# Fitting a nanobody to a worm LAMTOR5 protein

A protein surface that mixes oily side chains with charged and polar ones poses a double problem. A binder must cover the nonpolar parts closely, yet compensate any polar group that it strips of water. The target here, late endosomal/lysosomal adaptor and MAPK and MTOR activator 5 (LAMTOR5) from Caenorhabditis, presented such a site, with methionines, leucines and valines among lysines and other polar residues on helices, strands and loops.

Target sequence: MEAKLNQNIQKMMTHVGANGVCVADINGLPMISKGNLDSRIAASSTLMMSDARNFSNSTKNENPIITLHSTNGSKLTIVNKLGETVTLHSK

Starting nanobody sequence: QVQLAESGGGLVQPGGSLRLSCSASGGTYSILFMGWYRQAPGKQRELVASILWYMDEITNYADSVKGRFTISRDNVEKRVYLEMNNLKPEDTAVYYCNADSLYGEYWGQGTQVTVSS

The predicted pose of the binder on its target:
């Protein structure tokens, strides 16, 4: 399981072009971090996702997706996948 | 859990165009990204194009197809497309749809694309 997670995150970085990825468990503890994202982002991303649910009026499909745009043009994307919070840094 | 089905392959002359489609069903909410790969006879499977599933167009292309191929998605229909223009004999291959989640990797059955006179 850890090896498969590591493989899929590495594939995301090389094939999709993510510069960094951090995956947090349901409690906000870091499971893996790679590239330019530090494991310390795990708790913040989880809290942001928890708070963002207060803005969602739809229960149909999915949790909200958070995108933070930097002034240098890069992006942080935060999604929840089956209770785990994935944070992705991209250009 | 995730099932992928490709369509749109076929025989086309050099310079022609094809549009491949991949439909995803099952546990699609788990998908993080999708891509198109191809495998020519006697060669290894290679990435053609990829896209982040739930985001604005974060895409990547192999150098050999840049400017000729376009990957796109339709979130409503749960489909990913590969629009292939100005096809060359070197593009002849079986094209596979791929989807990845945090722990899973899923592939379609493949669709043959043949570019020949």
């Amino acid at each position: 399981m850890e090896a498969k997670l590591n493989q899929n995150i590495q594939k995301m970085m090389t094939h999709v072009g993510a510069n960094g990825v951090c995956v947090a468990d349901i409690n906000g503890l870091p499971m893996i971090s790679k590239g330019n994202l530090d494991s310390r982002i795990a708790a913040s991303s989880t809290l942001m996702m928890s708070d963002a649910r207060n803005f969602s009026n739809s229960t149909k499909n999915e949790n909200p997706i958070i995108t933070l745009h930097s002034t240098n043009g890069s992006k942080l994307t935060i999604v929840n996948k089956l209770g785990e919070t994935v944070t992705l840094h991209s250009k | 859990q995730v099932q992928l089905a490709e369509s749109g392959g076929g025989l086309v002359q050099p310079g022609g165009s094809l549009r491949l489609s991949c439909s995803a069903s099952g546990g699609t909410y788990s998908i993080l990204f999708m891509g198109w790969y191809r495998q020519a006879p006697g060669k290894q499977r290679e990435l053609v194009a990829s896209i982040l599933w739930y985001m604005d167009e974060i895409t990547n292309y192999a150098d050999s197809v840049k400017g000729r191929f376009t990957i796109s998605r339709d979130n409503v229909e749960k489909r990913v497309y590969l629009e292939m223009n100005n096809l060359k004999p070197e593009d002849t291959a079986v094209y596979y749809c791929n989807a990845d989640s945090l722990y899973g990797e899923y592939w379609g059955q493949g669709t043959q694309v043949t570019v020949s006179s």

All structures were modelled, and every effect on binding described here came from calculation, not from measurement. Residues are numbered sequentially along each chain, without an antibody numbering scheme. Each round made one or more swaps in the nanobody and compared the result with the parent sequence, the best design up to that point.

In the starting model, the binder's CDR3 loop lay against target residues Leu5, Asn8, Lys11 and Glu84. CDR1 met the target's Met12 and Lys81, CDR2 reached its strands, and framework residues surrounded its His15.

## Round 1: Asp100Asn

The CDR3 swap Asp100Asn raised predicted affinity and entered the parent sequence. Aspartate had formed a salt bridge with the target's Lys11, whereas asparagine hydrogen-bonded to that lysine and still rested against it. Binder Glu105 had also paired with Lys11, so a second negative charge may have added little while costing more to desolvate than a neutral amide.

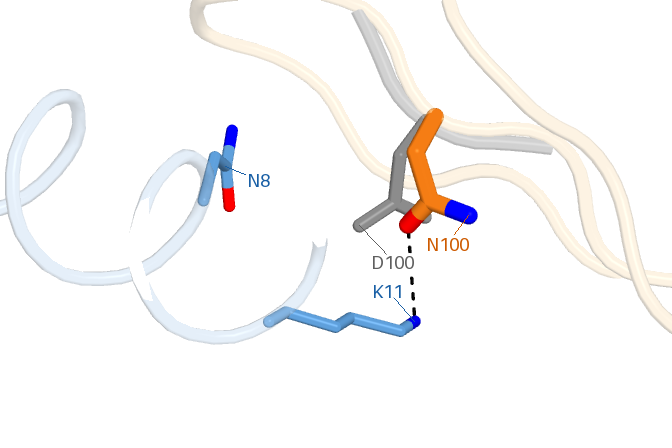
Asp100Asn beside target Asn8 and Lys11, with the old side chain in gray, the new one in orange and the target's residues in blue. In every panel, a dashed line is a polar contact in that particular model; the description keeps to bonds found in a majority of the models.

## Round 2: Gly104Ser

With Gly104Ser, also in CDR3, predicted affinity was essentially unchanged, and glycine stayed. In this parent's model the glycine only grazed the target's Asn8, while serine made a backbone hydrogen bond to it. A small side chain apparently fitted here, but the bond brought no clear benefit.

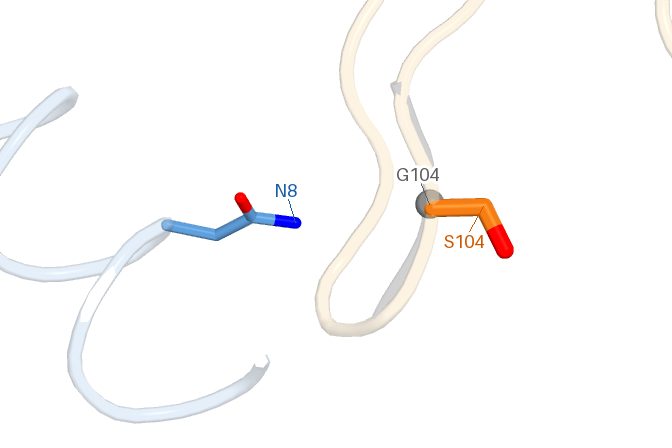
Gly104Ser with target Asn8.

## Round 3: Ser30Arg/Tyr54Leu

Predicted affinity fell sharply with Ser30Arg/Tyr54Leu, and the pair was discarded. Binder Ser30 in CDR1 had only brushed the target's Lys81. Tyr54 in CDR2 had hydrogen-bonded to that lysine and lain against it, Ile65 and Val79. The variant could not be placed reliably on the target. Arginine near a lysine might have been repelled, but the two swaps could not be judged separately.

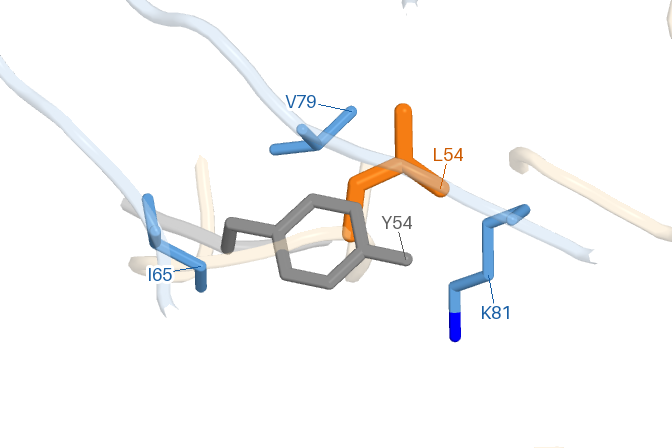
Tyr54Leu with target Ile65, Val79 and Lys81.

## Round 4: Met34Ala/Glu105Asp

Met34Ala/Glu105Asp brought a rise in predicted affinity, and both swaps were kept. Neither methionine nor alanine at CDR1 position 34 held a steady contact with the target. In CDR3, the shorter aspartate preserved the salt bridge to target Lys11, and binder Asn100 gained a hydrogen bond to target Asn8. The polar network may have settled into better geometry, although either swap could have been responsible.

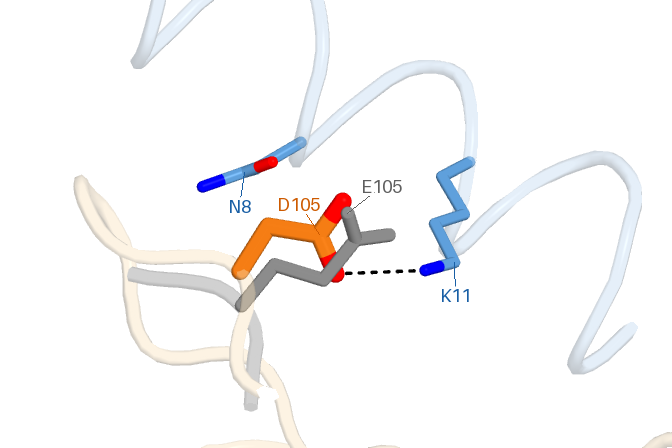
Glu105Asp with target Asn8 and Lys11.

## Round 5: Tyr54Trp/Asn100Glu

The combination Tyr54Trp/Asn100Glu caused a steep fall in predicted affinity and was dropped. No dependable model of the complex emerged. In the parent, Tyr54 had leaned on target Ile65 and Lys81, and Asn100 had bonded to both Asn8 and Lys11 of the target. Tryptophan added bulk, while glutamate restored a negative charge and removed the amide's hydrogen-bond donor. Either could have upset the fit.

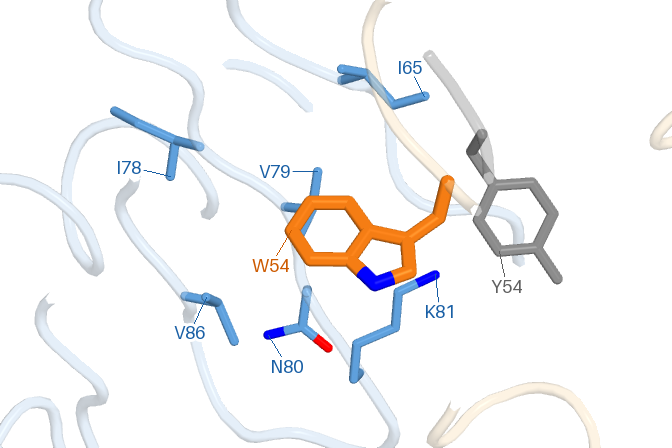
Tyr54Trp, with the variant laid onto the earlier design's pose, near target Ile65, Val79 and Lys81.

## Round 6: Phe33Tyr/Thr59Pro

After Phe33Tyr/Thr59Pro, predicted affinity was much lower, so the parent sequence stood. Phe33 in CDR1 had covered target Lys11, Met12 and Val16, whereas Thr59 in CDR2 had made only glancing contact with Val16. The variant's position on the target was uncertain. An added hydroxyl in a largely nonpolar contact and a proline constraining the backbone were both plausible liabilities.

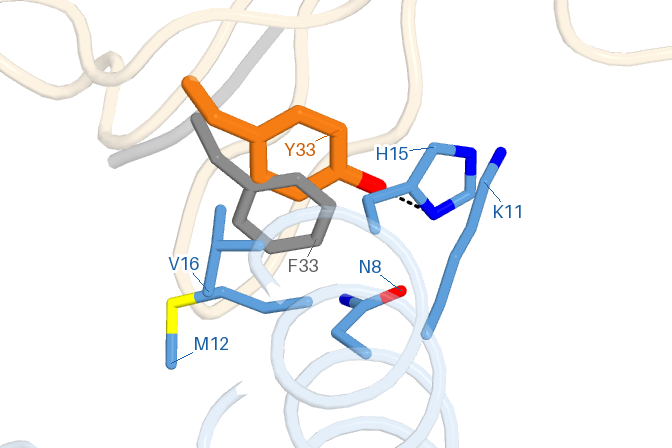
Phe33Tyr among target Asn8, Lys11, Met12, His15 and Val16.

## Round 7: Glu57Ser

Glu57Ser in CDR2 made no appreciable difference to predicted affinity and was not adopted. Glutamate had lain at the fringe of target His69 and Lys75, and serine remained just within reach of Lys75. In this parent, the position seemed to contribute little.

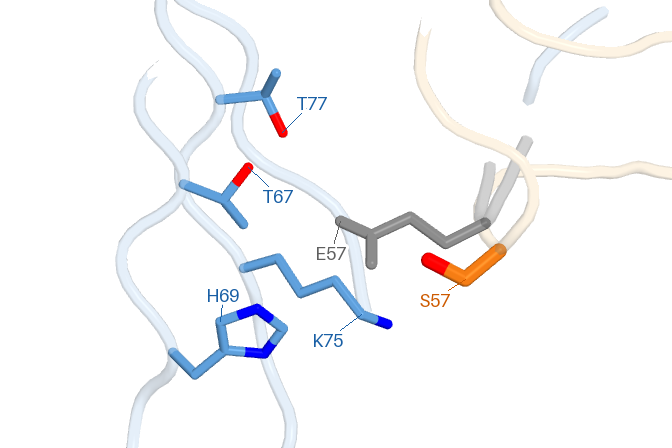
Glu57Ser near target Thr67, His69, Lys75 and Thr77.

## Round 8: Leu32Tyr/Leu102Glu

A large fall in predicted affinity followed Leu32Tyr/Leu102Glu, which was rejected. Leu32 in CDR1 had touched target Met12 and Lys81. Leu102 in CDR3 had nestled among target Leu5, Val23, Glu84 and Val86, with its backbone bonded to Asn8. The variant gave no trustworthy pose. A carboxylate among nonpolar groups and beside another acid would be expected to be costly, though the larger tyrosine may also have interfered.

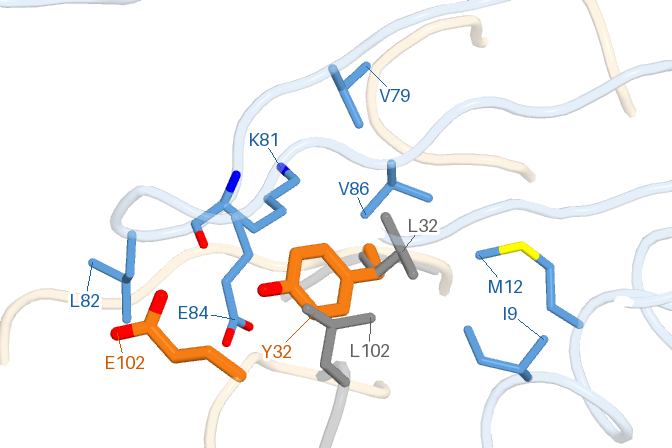
Leu32Tyr/Leu102Glu, with the variant laid onto the earlier design's pose, near target Met12, Lys81, Glu84 and Val86.

## Round 9: Phe33Tyr

Phe33Tyr alone lowered predicted affinity greatly, and phenylalanine was retained. Tyrosine kept the contacts with target Lys11, Met12 and Val16 and even added a hydrogen bond to the backbone of Asn8, so the contacts did not explain the loss. Perhaps burying the hydroxyl cost more than that bond repaid. This swap could have sufficed for the fall in round 6, leaving the proline's effect unknown.

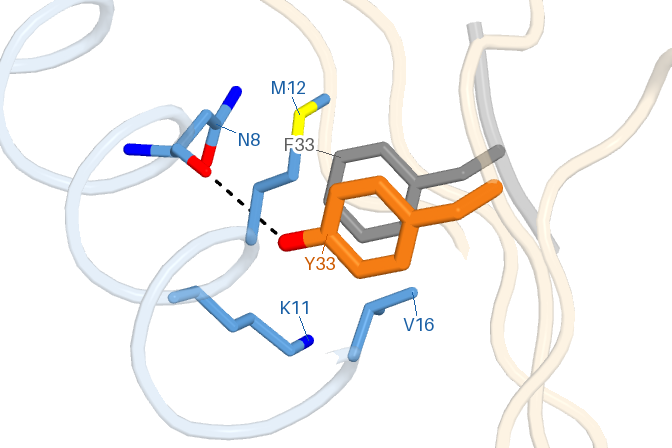
Phe33Tyr with target Asn8, Lys11, Met12 and Val16.

## Round 10: Ile31Leu/Phe33Trp

Predicted affinity held about level with the CDR1 pair Ile31Leu/Phe33Trp, and the parent sequence was left as it was. Leucine preserved the backbone hydrogen bond to target Lys81, and tryptophan covered the same residues as phenylalanine. Elsewhere, binder Leu32, Asn60 and Asn100 lost contacts with target Met12, His15 and Asn8, respectively. Tolerance of the larger ring suggested that size alone had not been tyrosine's problem.

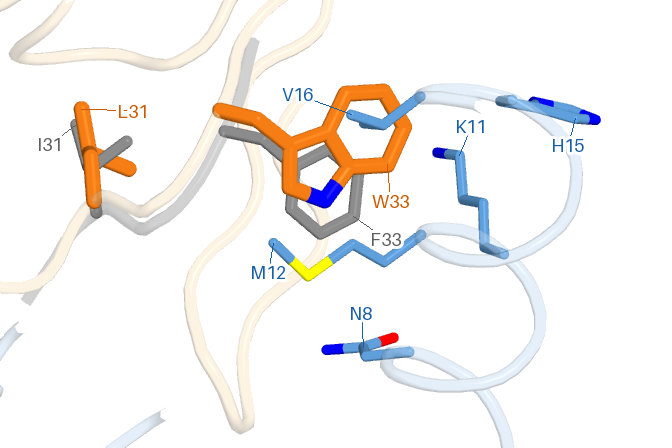
Ile31Leu/Phe33Trp with target Asn8, Lys11, Met12, His15 and Val16.

## Round 11: Leu52Gln

The CDR2 swap Leu52Gln sent predicted affinity far down and was set aside. Leucine had rested on the target's Leu88, and with glutamine the complex could not be modelled convincingly. A polar amide was probably a poor substitute for a hydrocarbon against this nonpolar part of the strand.

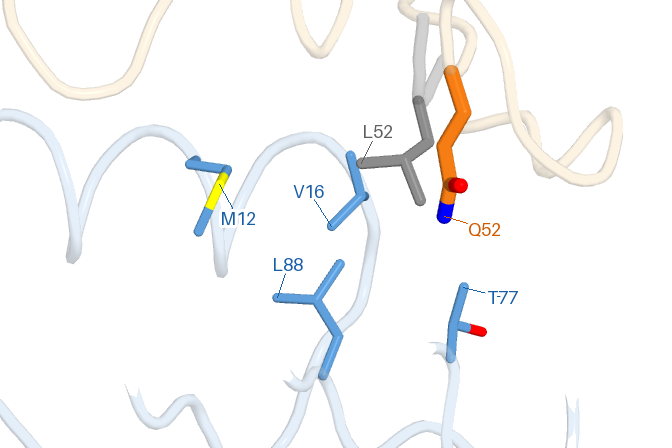
Leu52Gln near target Met12, Val16, Thr77 and Leu88.

## Round 12: Leu52Trp/Asp105Trp

Predicted affinity also fell heavily with Leu52Trp/Asp105Trp, and neither swap was kept. The variant lacked a reliable pose. Tryptophan at binder position 105 could not replace the salt bridge to target Lys11, and at position 52 it might have been too bulky for the space beside target Leu88. The loss could not be assigned to either position.

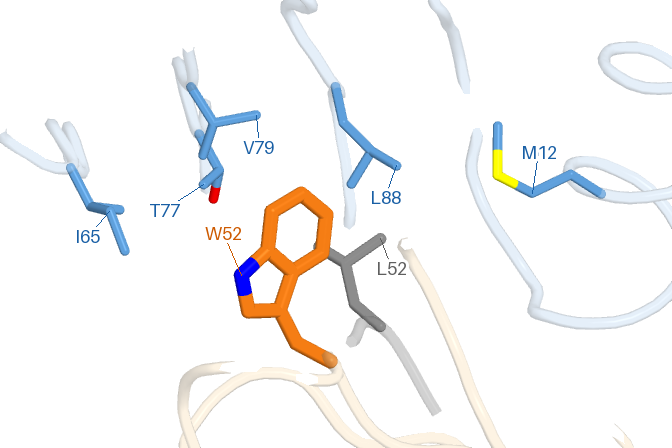
Leu52Trp near target Met12, Ile65, Thr77, Val79 and Leu88.

## Round 13: Phe33Ile/Gly104Gln

Phe33Ile/Gly104Gln produced a major drop in predicted affinity and was abandoned. Isoleucine only skimmed target His15 and Val16, and glutamine lost glycine's backbone bond to target Asn8, present in this parent. Binder Tyr37 and Ser50 let go of target His15, with Tyr37 bonding to Lys11 instead. New contacts from binder Ser30 to target Leu82 and binder Asp56 to target Lys75 did not compensate. Together, the swaps seemed to have loosened the hold on the helix.

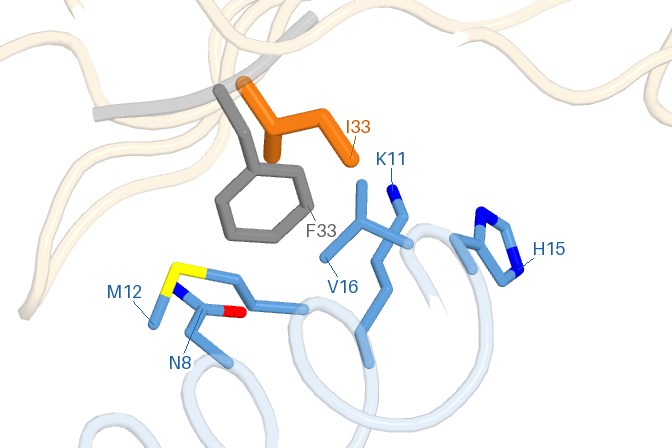
Phe33Ile with target Asn8, Lys11, Met12, His15 and Val16.

## Round 14: Leu52Tyr/Tyr54Ala

With Leu52Tyr/Tyr54Ala in CDR2, predicted affinity rose, and this variant became the parent sequence. Tyr52 kept the contact with target Leu88 and extended it to Met12 and Thr77. Ala54 gave up tyrosine's contact with target Lys81 and only lightly met Ile65 and Val79. Binder Ile58 gained contact with target Ser90, while binder Asn60 lost some with His15. Shrinking one side chain may have made room for the other's ring, but neither swap was tested alone.

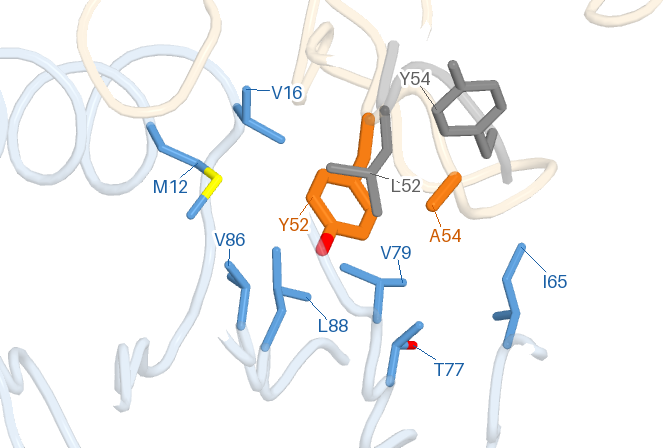
Leu52Tyr/Tyr54Ala with target Met12, Ile65, Thr77, Val79 and Leu88.

## Round 15: Tyr103Ile

Tyr103Ile in CDR3 cut predicted affinity severely, so tyrosine remained. It had lain against target Met1, Leu5 and Glu84 and hydrogen-bonded to the glutamate. The isoleucine variant could not be positioned with confidence. Nonpolar character alone was apparently insufficient, since isoleucine offered neither the ring's reach nor its hydroxyl.

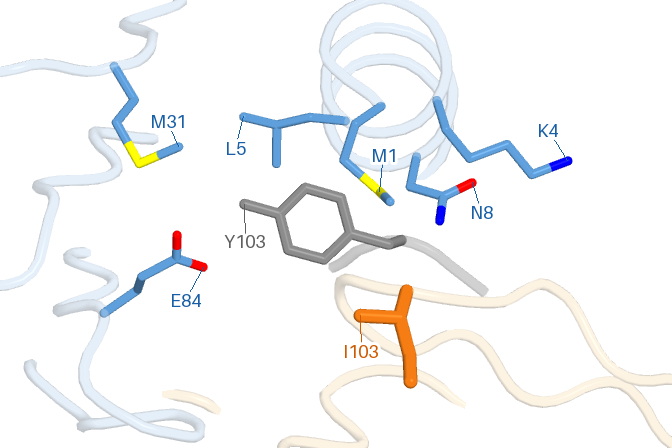
Tyr103Ile, with the variant laid onto the earlier design's pose, near target Met1, Leu5 and Glu84.

## Round 16: Leu102Met

Predicted affinity fell a long way with Leu102Met, which was not retained. The binder adopted a different pose, in which methionine made only faint contact with target Leu5, Met31 and Ile32. Leucine's fit against target Val23, Glu84 and Val86 was gone, as was its backbone bond to Asn8. The site probably favored leucine's branched shape over a flexible, unbranched chain of similar size.

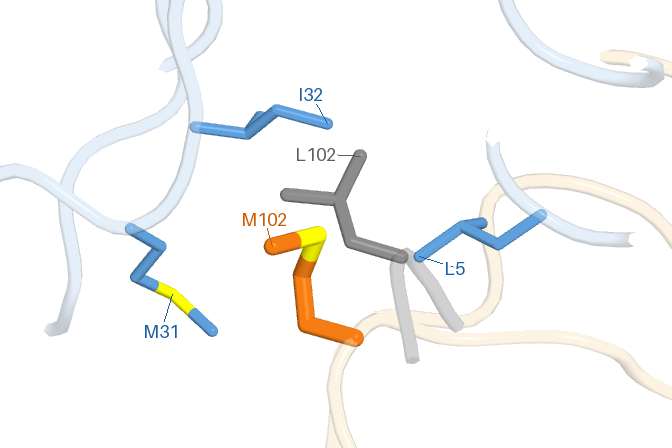
Leu102Met, with the old binder laid onto the new pose, near target Leu5, Met31 and Ile32.

## Round 17: Met55Asp

Met55Asp in CDR2 lifted predicted affinity and joined the parent sequence. Methionine had lain across target Thr67, Lys75 and Thr77. Aspartate instead formed a salt bridge with Lys75, and binder Glu57 now paired with that lysine too. This polar patch appeared to suit a complementary charge better than a nonpolar cover.

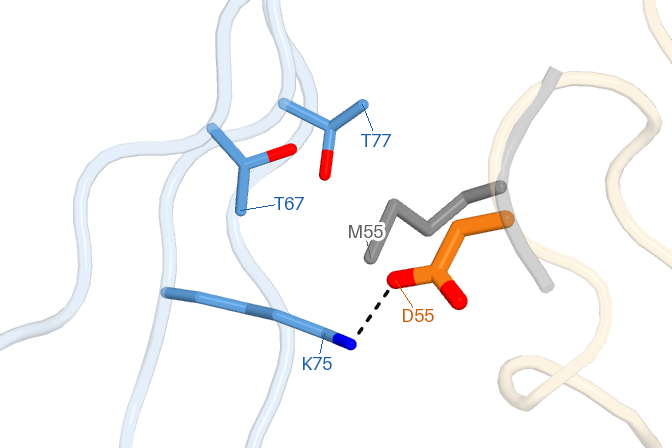
Met55Asp with target Thr67, Lys75 and Thr77.

## Round 18: Tyr29Ser

The CDR1 swap Tyr29Ser left predicted affinity about where it had been, and the parent sequence did not change. Both residues hydrogen-bonded to target Lys81 through their backbone, which plausibly explained why the ring was dispensable.

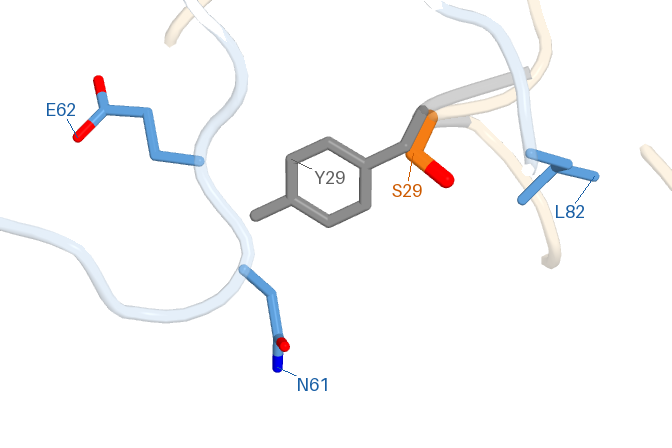
Tyr29Ser near target Asn61, Glu62 and Leu82.

## Round 19: Tyr52Leu/Ile58Thr

Tyr52Leu/Ile58Thr lowered predicted affinity, and both CDR2 swaps were declined. Leucine still met target Thr77 and Leu88 but no longer reached Met12. Threonine made only slight contact with target Lys75 and Ser90, against which isoleucine had fitted closely. Both swaps reduced coverage of the target, so the result was consistent with a useful Tyr52 without proving it.

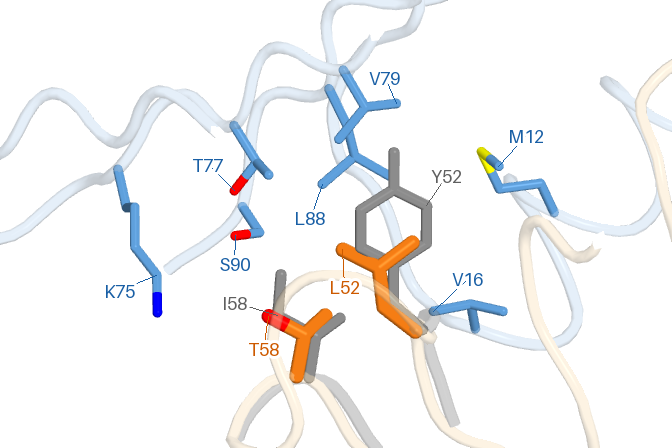
Tyr52Leu/Ile58Thr with target Met12, Lys75, Thr77, Leu88 and Ser90.

## The resulting design

The best design was the one from round 17, carrying Met34Ala/Leu52Tyr/Tyr54Ala/Met55Asp/Asp100Asn/Glu105Asp. Its predicted affinity was far above that of the starting nanobody, and its interface was modelled with confidence.

Final nanobody sequence: QVQLAESGGGLVQPGGSLRLSCSASGGTYSILFAGWYRQAPGKQRELVASIYWADDEITNYADSVKGRFTISRDNVEKRVYLEMNNLKPEDTAVYYCNANSLYGDYWGQGTQVTVSS

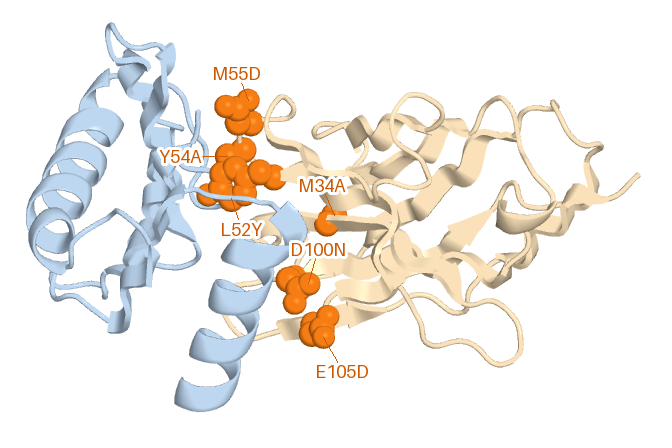
The whole final complex, with the target in pale blue, the binder in pale orange and the side chains that differ from the start as orange spheres.

## What this target wants from a binder

The predictions favored closely fitted side chains on the target's nonpolar patches. Binder position 33 suited phenylalanine over target Lys11, Met12 and Val16, with tryptophan tolerated alongside Ile31Leu. Position 102 suited leucine among target Leu5, Val23 and Val86, and position 103 suited tyrosine, which could both cover Leu5 and bond to Glu84. Near target Met12 and Leu88, the preferred CDR2 combined a ring at 52 with a small residue at 54 and isoleucine at 58.

The favored use of charge depended on the site. Target Lys11 was best served by a neutral amide at binder position 100 with an acid at 105, whereas target Lys75 accepted two acids, at 55 and 57. The final model also retained backbone bonds from CDR1 to target Lys81 and from CDR3 to target Asn8. Binder Tyr37, Leu47, Ser50 and Asn60 held target His15, although these positions were never varied.

The clearest swaps to avoid were those that lowered predicted affinity on their own: tyrosine at binder position 33, glutamine at 52, methionine at 102 and isoleucine at 103. Serine at 29, 57 or 104 made little difference in the parent tested. Overall, the predictions favored matching shape and polarity to each patch, and an extra hydrogen bond or salt bridge was no guarantee of a gain.